# Tuning a nanobody against a bacterial DUF4391 domain-containing protein

Target, a bacterial DUF4391 domain-containing protein: MYGLPISTERKRQLPKKAIYAKFDLTTAQREGFDADVARIDIVAVVSSATIPALSEGVEVKEFYVLDVHMKRRKYDAKNILLLTRLIAQNMVFALRYEDQVQFAIFHTRLFTTAWQTAEQATLPLSGLNLDAVWENIVKAIGHIEVTDGQTLTEQIADNDQRAKLLAQIATLERKMANEKQPRRKREYFEQIKKLKEQI

Starting nanobody, numbered sequentially along its chain: EVQLVESGGGVVQPGRSLRLSCAASGFALMLHVMHWVRQAPGKGLEWIGWIKLLGSTGYNPSLKSLVTISRDDSTNTLYLQMNSLRAEDTAIYYCARQAGPSFSRPLDYWGKGTLVTVSS

Predicted complex (target, then binder):
Amino acid sequence: MYGLPISTERKRQLPKKAIYAKFDLTTAQREGFDADVARIDIVAVVSSATIPALSEGVEVKEFYVLDVHMKRRKYDAKNILLLTRLIAQNMVFALRYEDQVQFAIFHTRLFTTAWQTAEQATLPLSGLNLDAVWENIVKAIGHIEVTDGQTLTEQIADNDQRAKLLAQIATLERKMANEKQPRRKREYFEQIKKLKEQI
Amino acid sequence: EVQLVESGGGVVQPGRSLRLSCAASGFALMLHVMHWVRQAPGKGLEWIGWIKLLGSTGYNPSLKSLVTISRDDSTNTLYLQMNSLRAEDTAIYYCARQAGPSFSRPLDYWGKGTLVTVSS
């Protein structure tokens, strides 16, 4: 399943009641979650016990693959983020809708793949230990390239800051293009120039 | 709010068995790594073991043959079974929740503890 060794396979439902029965969720949070999520199954455990050739990491000793059976294709990401908050495990989500799969993973924020057929959906198990395997999965799902001298977390933070600056620049460029007053148009230009220096 | 309440401590004779309980509220036990830790009089904290999402357990090697950690998901209760108790097992026993999936992260919530005294 997902290109994982059969030794990792599990078949265990995680009941939705177990997720929120003992937790202070609002009615809206429960109803929103129930509107998106039909069923959750633990389908794999990746560890040195299930793959003996794969050593434990310093931070990652194991991770779980969860099938999340979705009631609709267009879901609220807050409901997947809720799972990451309520389940204190390293998890790769396989979001399933009909014959389609989207992988999701949380590492500082939620990353997702495009929807793909279940037959094509595979997870890479590359790396010498579980820290490396986990990092490579995050990179694969998030389409992240880590530059020399940076950690994955540092690269994500830099990418996010750059995206924020680019969005600010794009907003100012639209305002400048629509501005008729020469003085105000010049002000936007100088703001854009200043922000571009920070990229 | 997260609370952990241990119970089942008391005075017990050497060689006997004892089961401690930890009642959890404000979260589902099964969704976190849970720990038992003890502190003997005048000593530091000694880690006993953990239990994970699918019920797998790990133990302090020096205690492995003497203790068993289990969990009842329907009552949201964690257990520590202790066998063949010795005077050196006299301690305050705590249950604690791991802050996240990494074992390098701190234990973020602790119970008040339950005292076990092994004495004739």
């Amino acid at each position: 399943m997902y290109g994982l060794p059969i030794s990792t396979e599990r078949k265990r439902q995680l009941p939705k009641k177990a997720i929120y029965a003992k937790f202070d969720l609002t009615t809206a949070q429960r109803e929103g979650f129930d509107a998106d999520v039909a069923r959750i199954d633990i389908v794999a455990v990746v560890s040195s016990a299930t793959i003996p050739a794969l050593s434990e990491g310093v931070e990652v000793k194991e991770f779980y693959v969860l099938d999340v059976h979705m009631k609709r294709r267009k879901y609220d990401a807050k409901n997947i983020l809720l799972l990451t908050r309520l389940i204190a495990q390293n998890m790769v989500f396989a979001l399933r809708y009909e014959d389609q799969v989207q992988f999701a993973i949380f590492h500082t924020r939620l990353f997702t793949t495009a929807w793909q057929t279940a037959e094509q959906a595979t997870l890479p198990l590359s790396g010498l230990n579980l820290d490396a395997v986990w990092e490579n999965i995050v990179k694969a799902i998030g389409h992240i390239e880590v530059t020399d001298g940076q950690t994955l977390t540092e690269q994500i933070a830099d990418n996010d800051q750059r995206a924020k600056l680019l969005a600010q620049i794009a907003t100012l460029e639209r305002k400048m293009a629509n501005e008729k007053q020469p003085r105000r148009k010049r002000e936007y230009f100088e703001q854009i120039k200043k922000l571009k220096e920070q990229i | 709010e997260v609370q952990l309440v241990e119970s089942g401590g008391g005075v017990v004779q050497p060689g006997r068995s004892l089961r401690l309980s930890c009642a959890a509220s404000g979260f589902a036990l099964m969704l976190h790594v849970m720990h038992w830790v003890r502190q003997a009089p005048g000593k530091g904290l000694e880690w006993i073991g953990w239990i994970k999402l699918l019920g797998s357990t790990g133990y302090n090697p020096s205690l492995k043959s003497l203790v068993t950690i289990s969990r009842d998901d329907s009552t949201n209760t964690l257990y520590l079974q202790m066998n063949s108790l010795r005077a050196e097992d006299t301690a305050i026993y705590y249950c604690a929740r791991q802050a996240g999936p990494s074992f390098s992260r701190p234990l973020d919530y602790w119970g008040k503890g339950t005292l076990v005294t092994v004495s004739s």

All complexes described here are computer models, and the binding outcomes drawn from them are predictions, not measurements.

## 1. Met30Ile and Leu54Trp

Swapping Met30Ile in the binder's CDR1 and Leu54Trp in CDR2 greatly reduces predicted binding. Originally, Met30 grazes target Leu14, while Leu54 rests against target Arg12, Ile42 and Tyr64. The mutant cannot be placed reliably on the target, so its contacts cannot tell us which swap is responsible. The starting design remains the current lead.

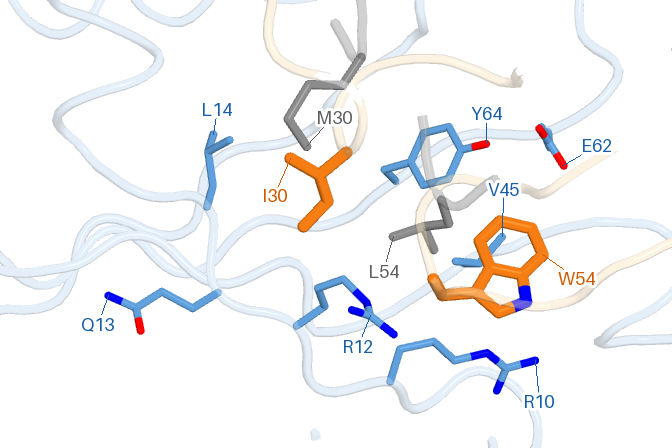
Leu54Trp and Met30Ile, with old side chains in gray, new ones in orange and target residues, including Arg12, Leu14 and Tyr64, in blue. Here and below, any dashes link polar atoms that lie close in one sampled model; the text counts only contacts that most of the models share.

## 2. His32Leu and Leu54Met

With His32Leu in CDR1 and Leu54Met, predicted binding is essentially unchanged, and neither swap is kept. Leu32 meets target Ala88 as histidine did. The flexible, hydrophobic Met54 preserves leucine's contacts and also reaches target Arg10, without evident benefit.

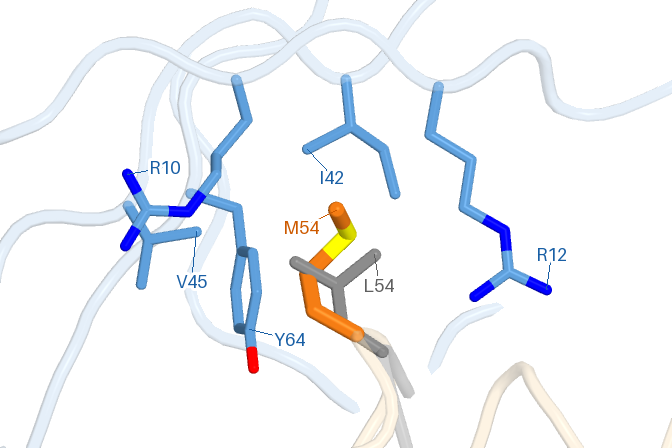
Leu54Met beside target Arg10, Arg12, Ile42 and Tyr64.

## 3. Leu29Val

The CDR1 swap Leu29Val is predicted to improve binding, and this mutant becomes the current lead. Neither side chain makes lasting contact with the target, so contacts do not explain the gain. The smaller valine may help the loop settle.

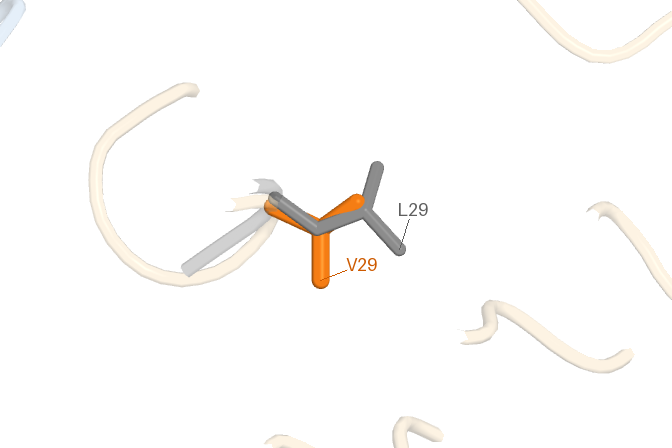
Leu29Val, with no target residue near enough to show.

## 4. Ala28Tyr

The modelled interface deteriorates with Ala28Tyr in CDR1, so alanine stays. Tyrosine retains alanine's contacts with target Lys22 and Phe23 and adds target Ala18, but binder Ser102 loses a hydrogen bond to the backbone of target Glu59. Accommodating the ring may disturb the fit elsewhere.

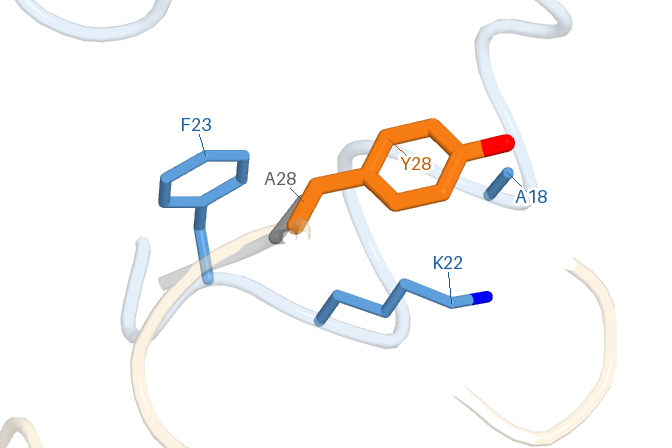
Ala28Tyr beside target Ala18, Lys22 and Phe23.

## 5. Gly100Tyr and Ser104Tyr

Two CDR3 swaps, Gly100Tyr and Ser104Tyr, are predicted to impair binding and are dropped. Where Gly100 only brushes target Ala88, tyrosine presses against it and hydrogen-bonds to target Gln89 and Asn90. However, binder Leu31 loses its backbone hydrogen bond to target Gln89, and Tyr104 gives up serine's bond to target Glu59.

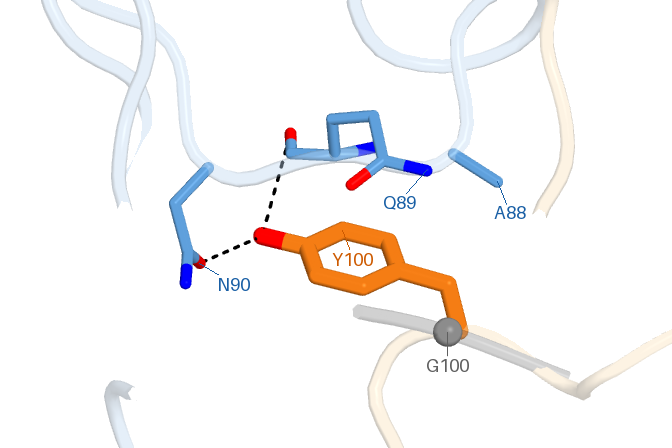
Gly100Tyr with target Ala88, Gln89 and Asn90.

## 6. Ser104Tyr

Alone, Ser104Tyr leaves predicted binding about the same and is not adopted. Serine's hydrogen bond to target Glu59 gives way to a glancing contact, so that bond appears dispensable. This points to Gly100Tyr as the likely liability in mutant 5.

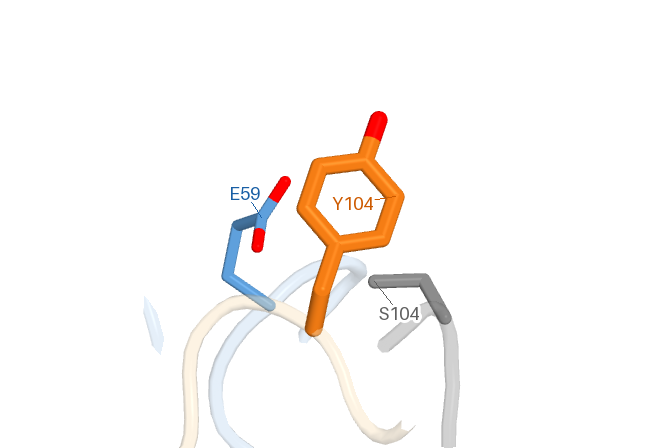
Ser104Tyr near target Glu59.

## 7. Leu54Trp

Predicted binding is sharply reduced by Leu54Trp alone, and leucine stays. Leucine lies against target Arg10, Arg12, Ile42 and Tyr64, whereas the tryptophan mutant again finds no dependable placement. Its broad double ring probably fits this surface poorly, which would also account for mutant 1.

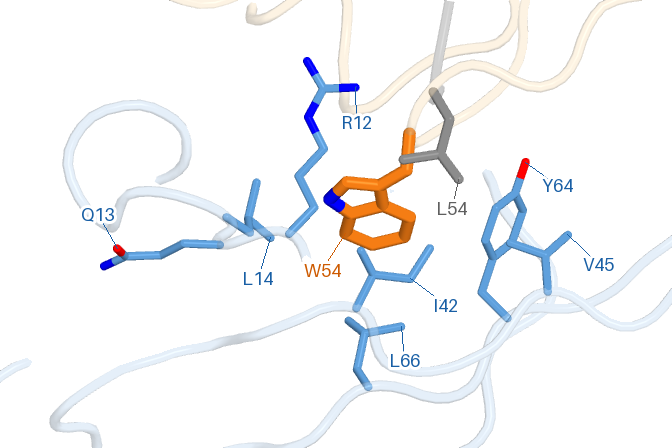
Leu54Trp among target Arg12, Ile42, Val45 and Tyr64.

## 8. Ala28Tyr and Leu53Ile

When Ala28Tyr is paired with Leu53Ile in CDR2, the modelled interface deteriorates severely, and both are discarded. Tyr28 spreads onto target Ala18 and Ile19. Ile53 keeps target Tyr64 and Gln89 but loses target Ile42. Since Ala28Tyr alone costs less, isoleucine's branching near the backbone probably adds a penalty.

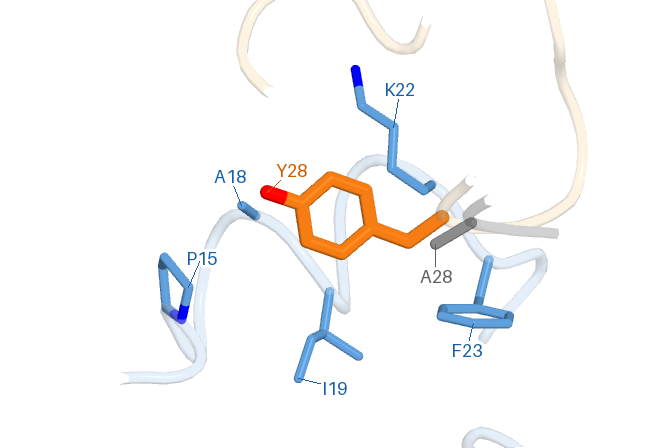
Ala28Tyr with target Ala18, Ile19, Lys22 and Phe23.

## 9. Val33Tyr and Ser102Tyr

Val33Tyr in CDR1 and Ser102Tyr in CDR3 improve predicted binding, and both enter the current lead. Val33 scarcely reaches the target, but Tyr33 hydrogen-bonds to its Glu62 and Gln89. Tyr102 trades serine's bonds to target Glu59 for packing against target Glu59, Val60, Asn90 and Trp134, plus hydrogen bonds to target His107 and Trp134. Tyrosine offers both reach and a polar tip, though either swap could supply the gain.

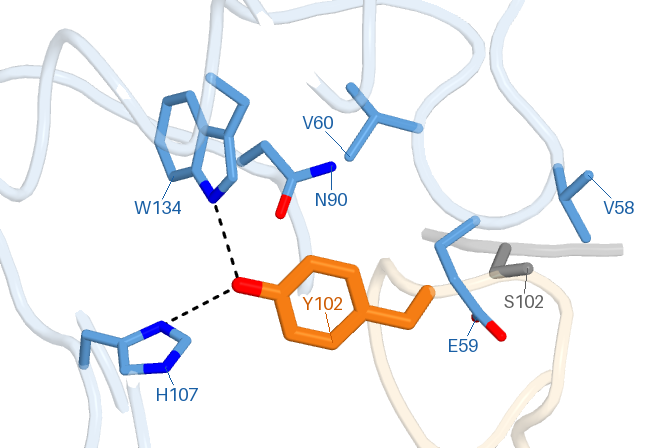
Ser102Tyr among target Glu59, Val60, Asn90, His107 and Trp134.

## 10. Phe27Ser and Tyr33Ile

The CDR1 pair Phe27Ser and Tyr33Ile is predicted to impair binding greatly and is rejected. Ser27 keeps the backbone hydrogen bond to target Lys22 but has no ring to lay against target Phe23. Ile33 cannot make tyrosine's hydrogen bonds to target Glu62 and Gln89. Either loss could matter.

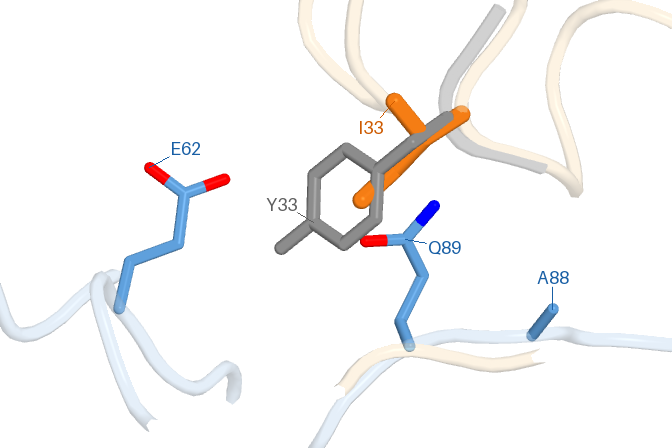
Tyr33Ile near target Glu62, Ala88 and Gln89.

## 11. Lys52Tyr and Pro101Asn

Predicted binding is reduced with Lys52Tyr in CDR2 and Pro101Asn in CDR3, so the current lead stands. Lysine's salt bridge to target Glu62 disappears, and Tyr52 meets target Ile87 instead. Proline lay along target Ala88, Gln89 and Asn90, whereas Asn101 hydrogen-bonds to target Lys22 and Arg85. The whole binder shifts, separating its Phe27 from target Phe23.

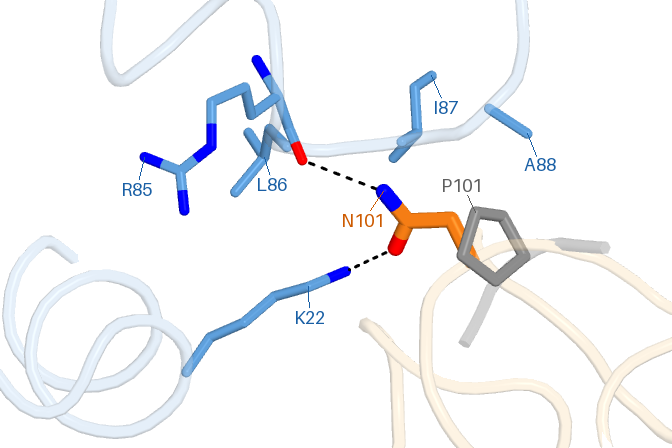
Pro101Asn near target Lys22, Arg85, Ile87 and Ala88, with the old binder superimposed on the new pose.

## 12. Tyr33Val and Lys52Met

The modelled interface improves with the reversion Tyr33Val plus Lys52Met, making this mutant the current lead. Tyr33's hydrogen bonds and Lys52's salt bridge are gone, yet Met52 still lies against target Glu62. Binder Ser56 now hydrogen-bonds to that glutamate, and the backbone of binder Leu53 to target Tyr64. A better-seated CDR2 may outweigh the losses.

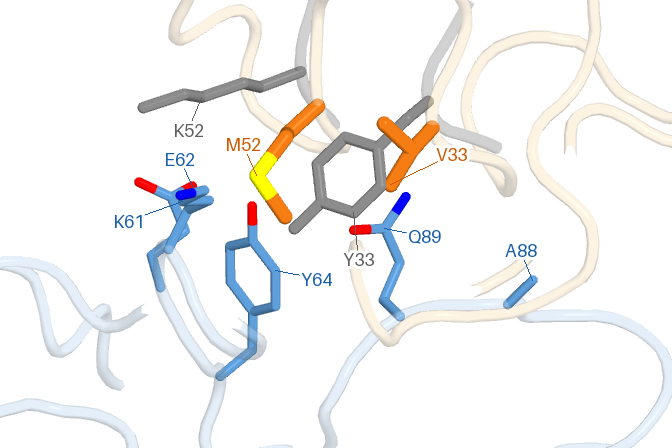
Tyr33Val and Lys52Met with target Glu62, Tyr64 and Gln89.

## 13. His32Tyr and Met52Leu

His32Tyr with Met52Leu leaves predicted binding effectively unchanged, and neither is retained. Tyr32 keeps target Ala88, adds target Phe23 and hydrogen-bonds to the backbone of target Arg85. Leu52 contacts target Glu62 as methionine does, though binder Leu53 loses its bond to target Tyr64. Gains and losses may cancel.

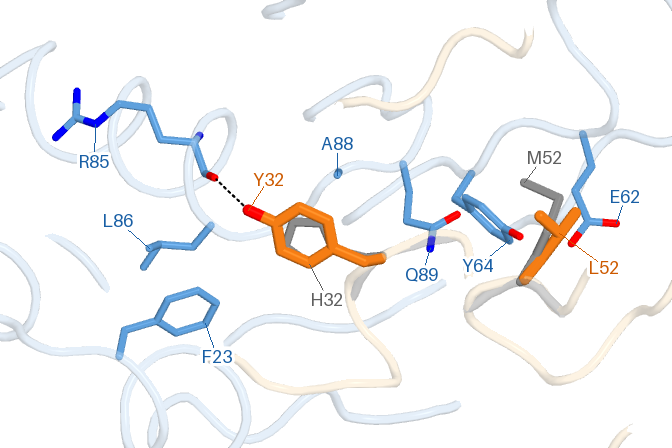
His32Tyr and Met52Leu with target Phe23, Glu62, Arg85 and Ala88.

## 14. Gly100Trp

Gly100Trp strongly reduces predicted binding, so glycine stays. Tryptophan covers target Ala88, Gln89 and Phe106, far more than glycine touches, but the backbone-to-backbone hydrogen bond between binder Phe103 and target Glu59 breaks. As with tyrosine, bulk here seems to displace contacts elsewhere.

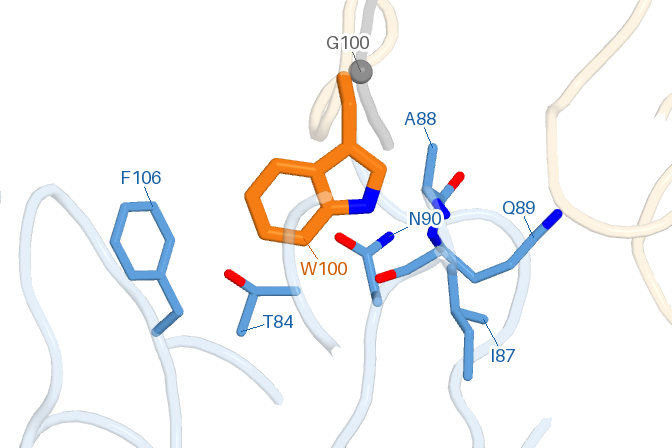
Gly100Trp beside target Ala88, Gln89 and Phe106.

## 15. His32Tyr and Met52Glu

With His32Tyr and Met52Glu, the modelled interface deteriorates greatly, and the mutant is set aside. Glu52 hydrogen-bonds to target Tyr64 but brings a negative charge beside target Glu62, which loses its bond to binder Ser56. Only position 52 differs from mutant 13, making charge repulsion the likely cause.

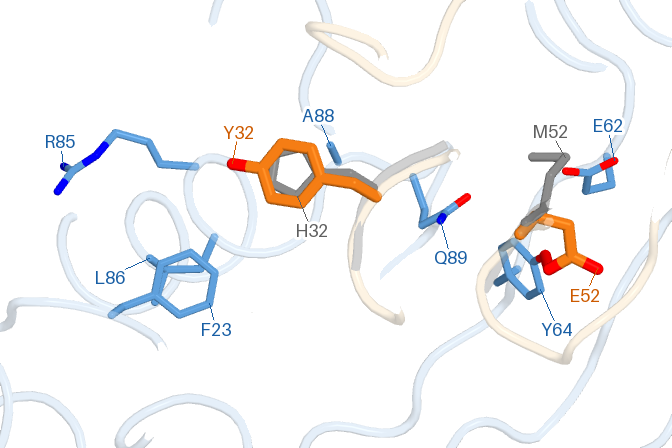
Met52Glu and His32Tyr with target Phe23, Glu62, Tyr64 and Ala88.

## 16. His32Tyr and Tyr102Ser

Predicted binding holds about steady with His32Tyr and Tyr102Ser, and the current lead is kept. Ser102 hydrogen-bonds to target Glu59 but abandons target Val60, His107 and Trp134. Either Tyr102 contributes less than its contacts suggest, or Tyr32 compensates by reaching target Phe23.

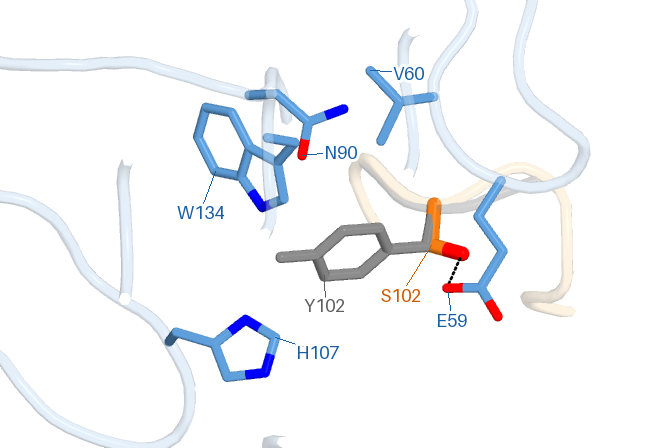
Tyr102Ser near target Glu59, Val60, His107 and Trp134.

## 17. His32Tyr and Leu54Tyr

Combining His32Tyr with Leu54Tyr makes little difference to predicted binding, and neither is carried forward. Tyr32 again reaches target Phe23. Tyr54 preserves leucine's contacts and adds target Arg10 and Val45. This site apparently accepts a single aromatic ring, suggesting that tryptophan's difficulty is size or shape.

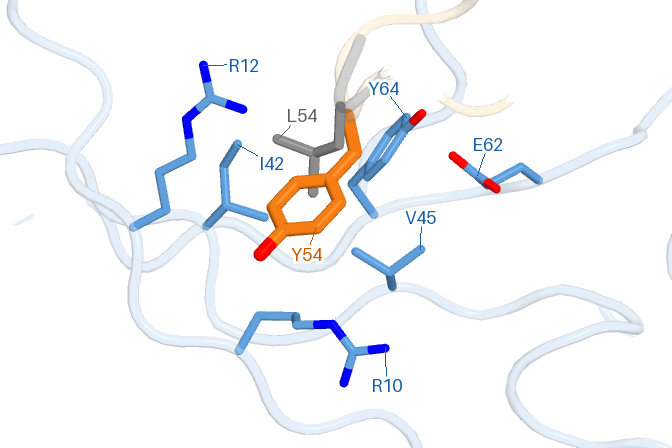
Leu54Tyr among target Arg10, Arg12, Ile42, Val45 and Tyr64.

## What the target wants from a binder

Mutant 12 is the best design overall, carrying Leu29Val, Lys52Met and Ser102Tyr. Its interface is modelled with confidence, and predicted binding is greatly improved over the start.

Final sequence: EVQLVESGGGVVQPGRSLRLSCAASGFAVMLHVMHWVRQAPGKGLEWIGWIMLLGSTGYNPSLKSLVTISRDDSTNTLYLQMNSLRAEDTAIYYCARQAGPYFSRPLDYWGKGTLVTVSS

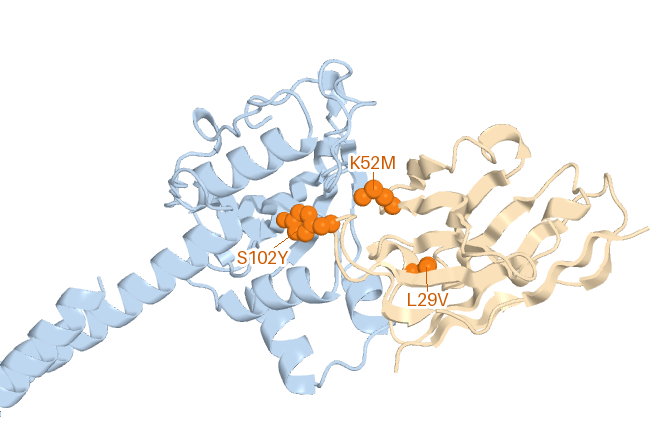
The final complex, with the target pale blue, the binder pale orange and side chains that differ from the start as orange spheres.

The predictions favor a largely hydrophobic binder surface supported by hydrogen bonds. In CDR1, Phe27 meets target Phe23 and Leu31 covers target Leu86 and Ile87, while valine is preferred to leucine at the noncontacting position 29. In CDR2, they favor neutral methionine or leucine at 52 beside target Glu62, leucine at 53, and leucine, methionine or tyrosine at 54 over target Ile42 and Tyr64. In CDR3, Pro101 follows the target's Ala88 to Asn90 loop, and Phe103 and Ser104 hydrogen-bond to target Glu59. Binder Tyr102 reaches target His107 and Trp134, although its individual benefit is unproven.

The models disfavor tryptophan at binder position 54, negative charge at 52, large rings at 28 and 100, and probably isoleucine at 53. Added contacts often bring no predicted gain when existing ones are lost along the way.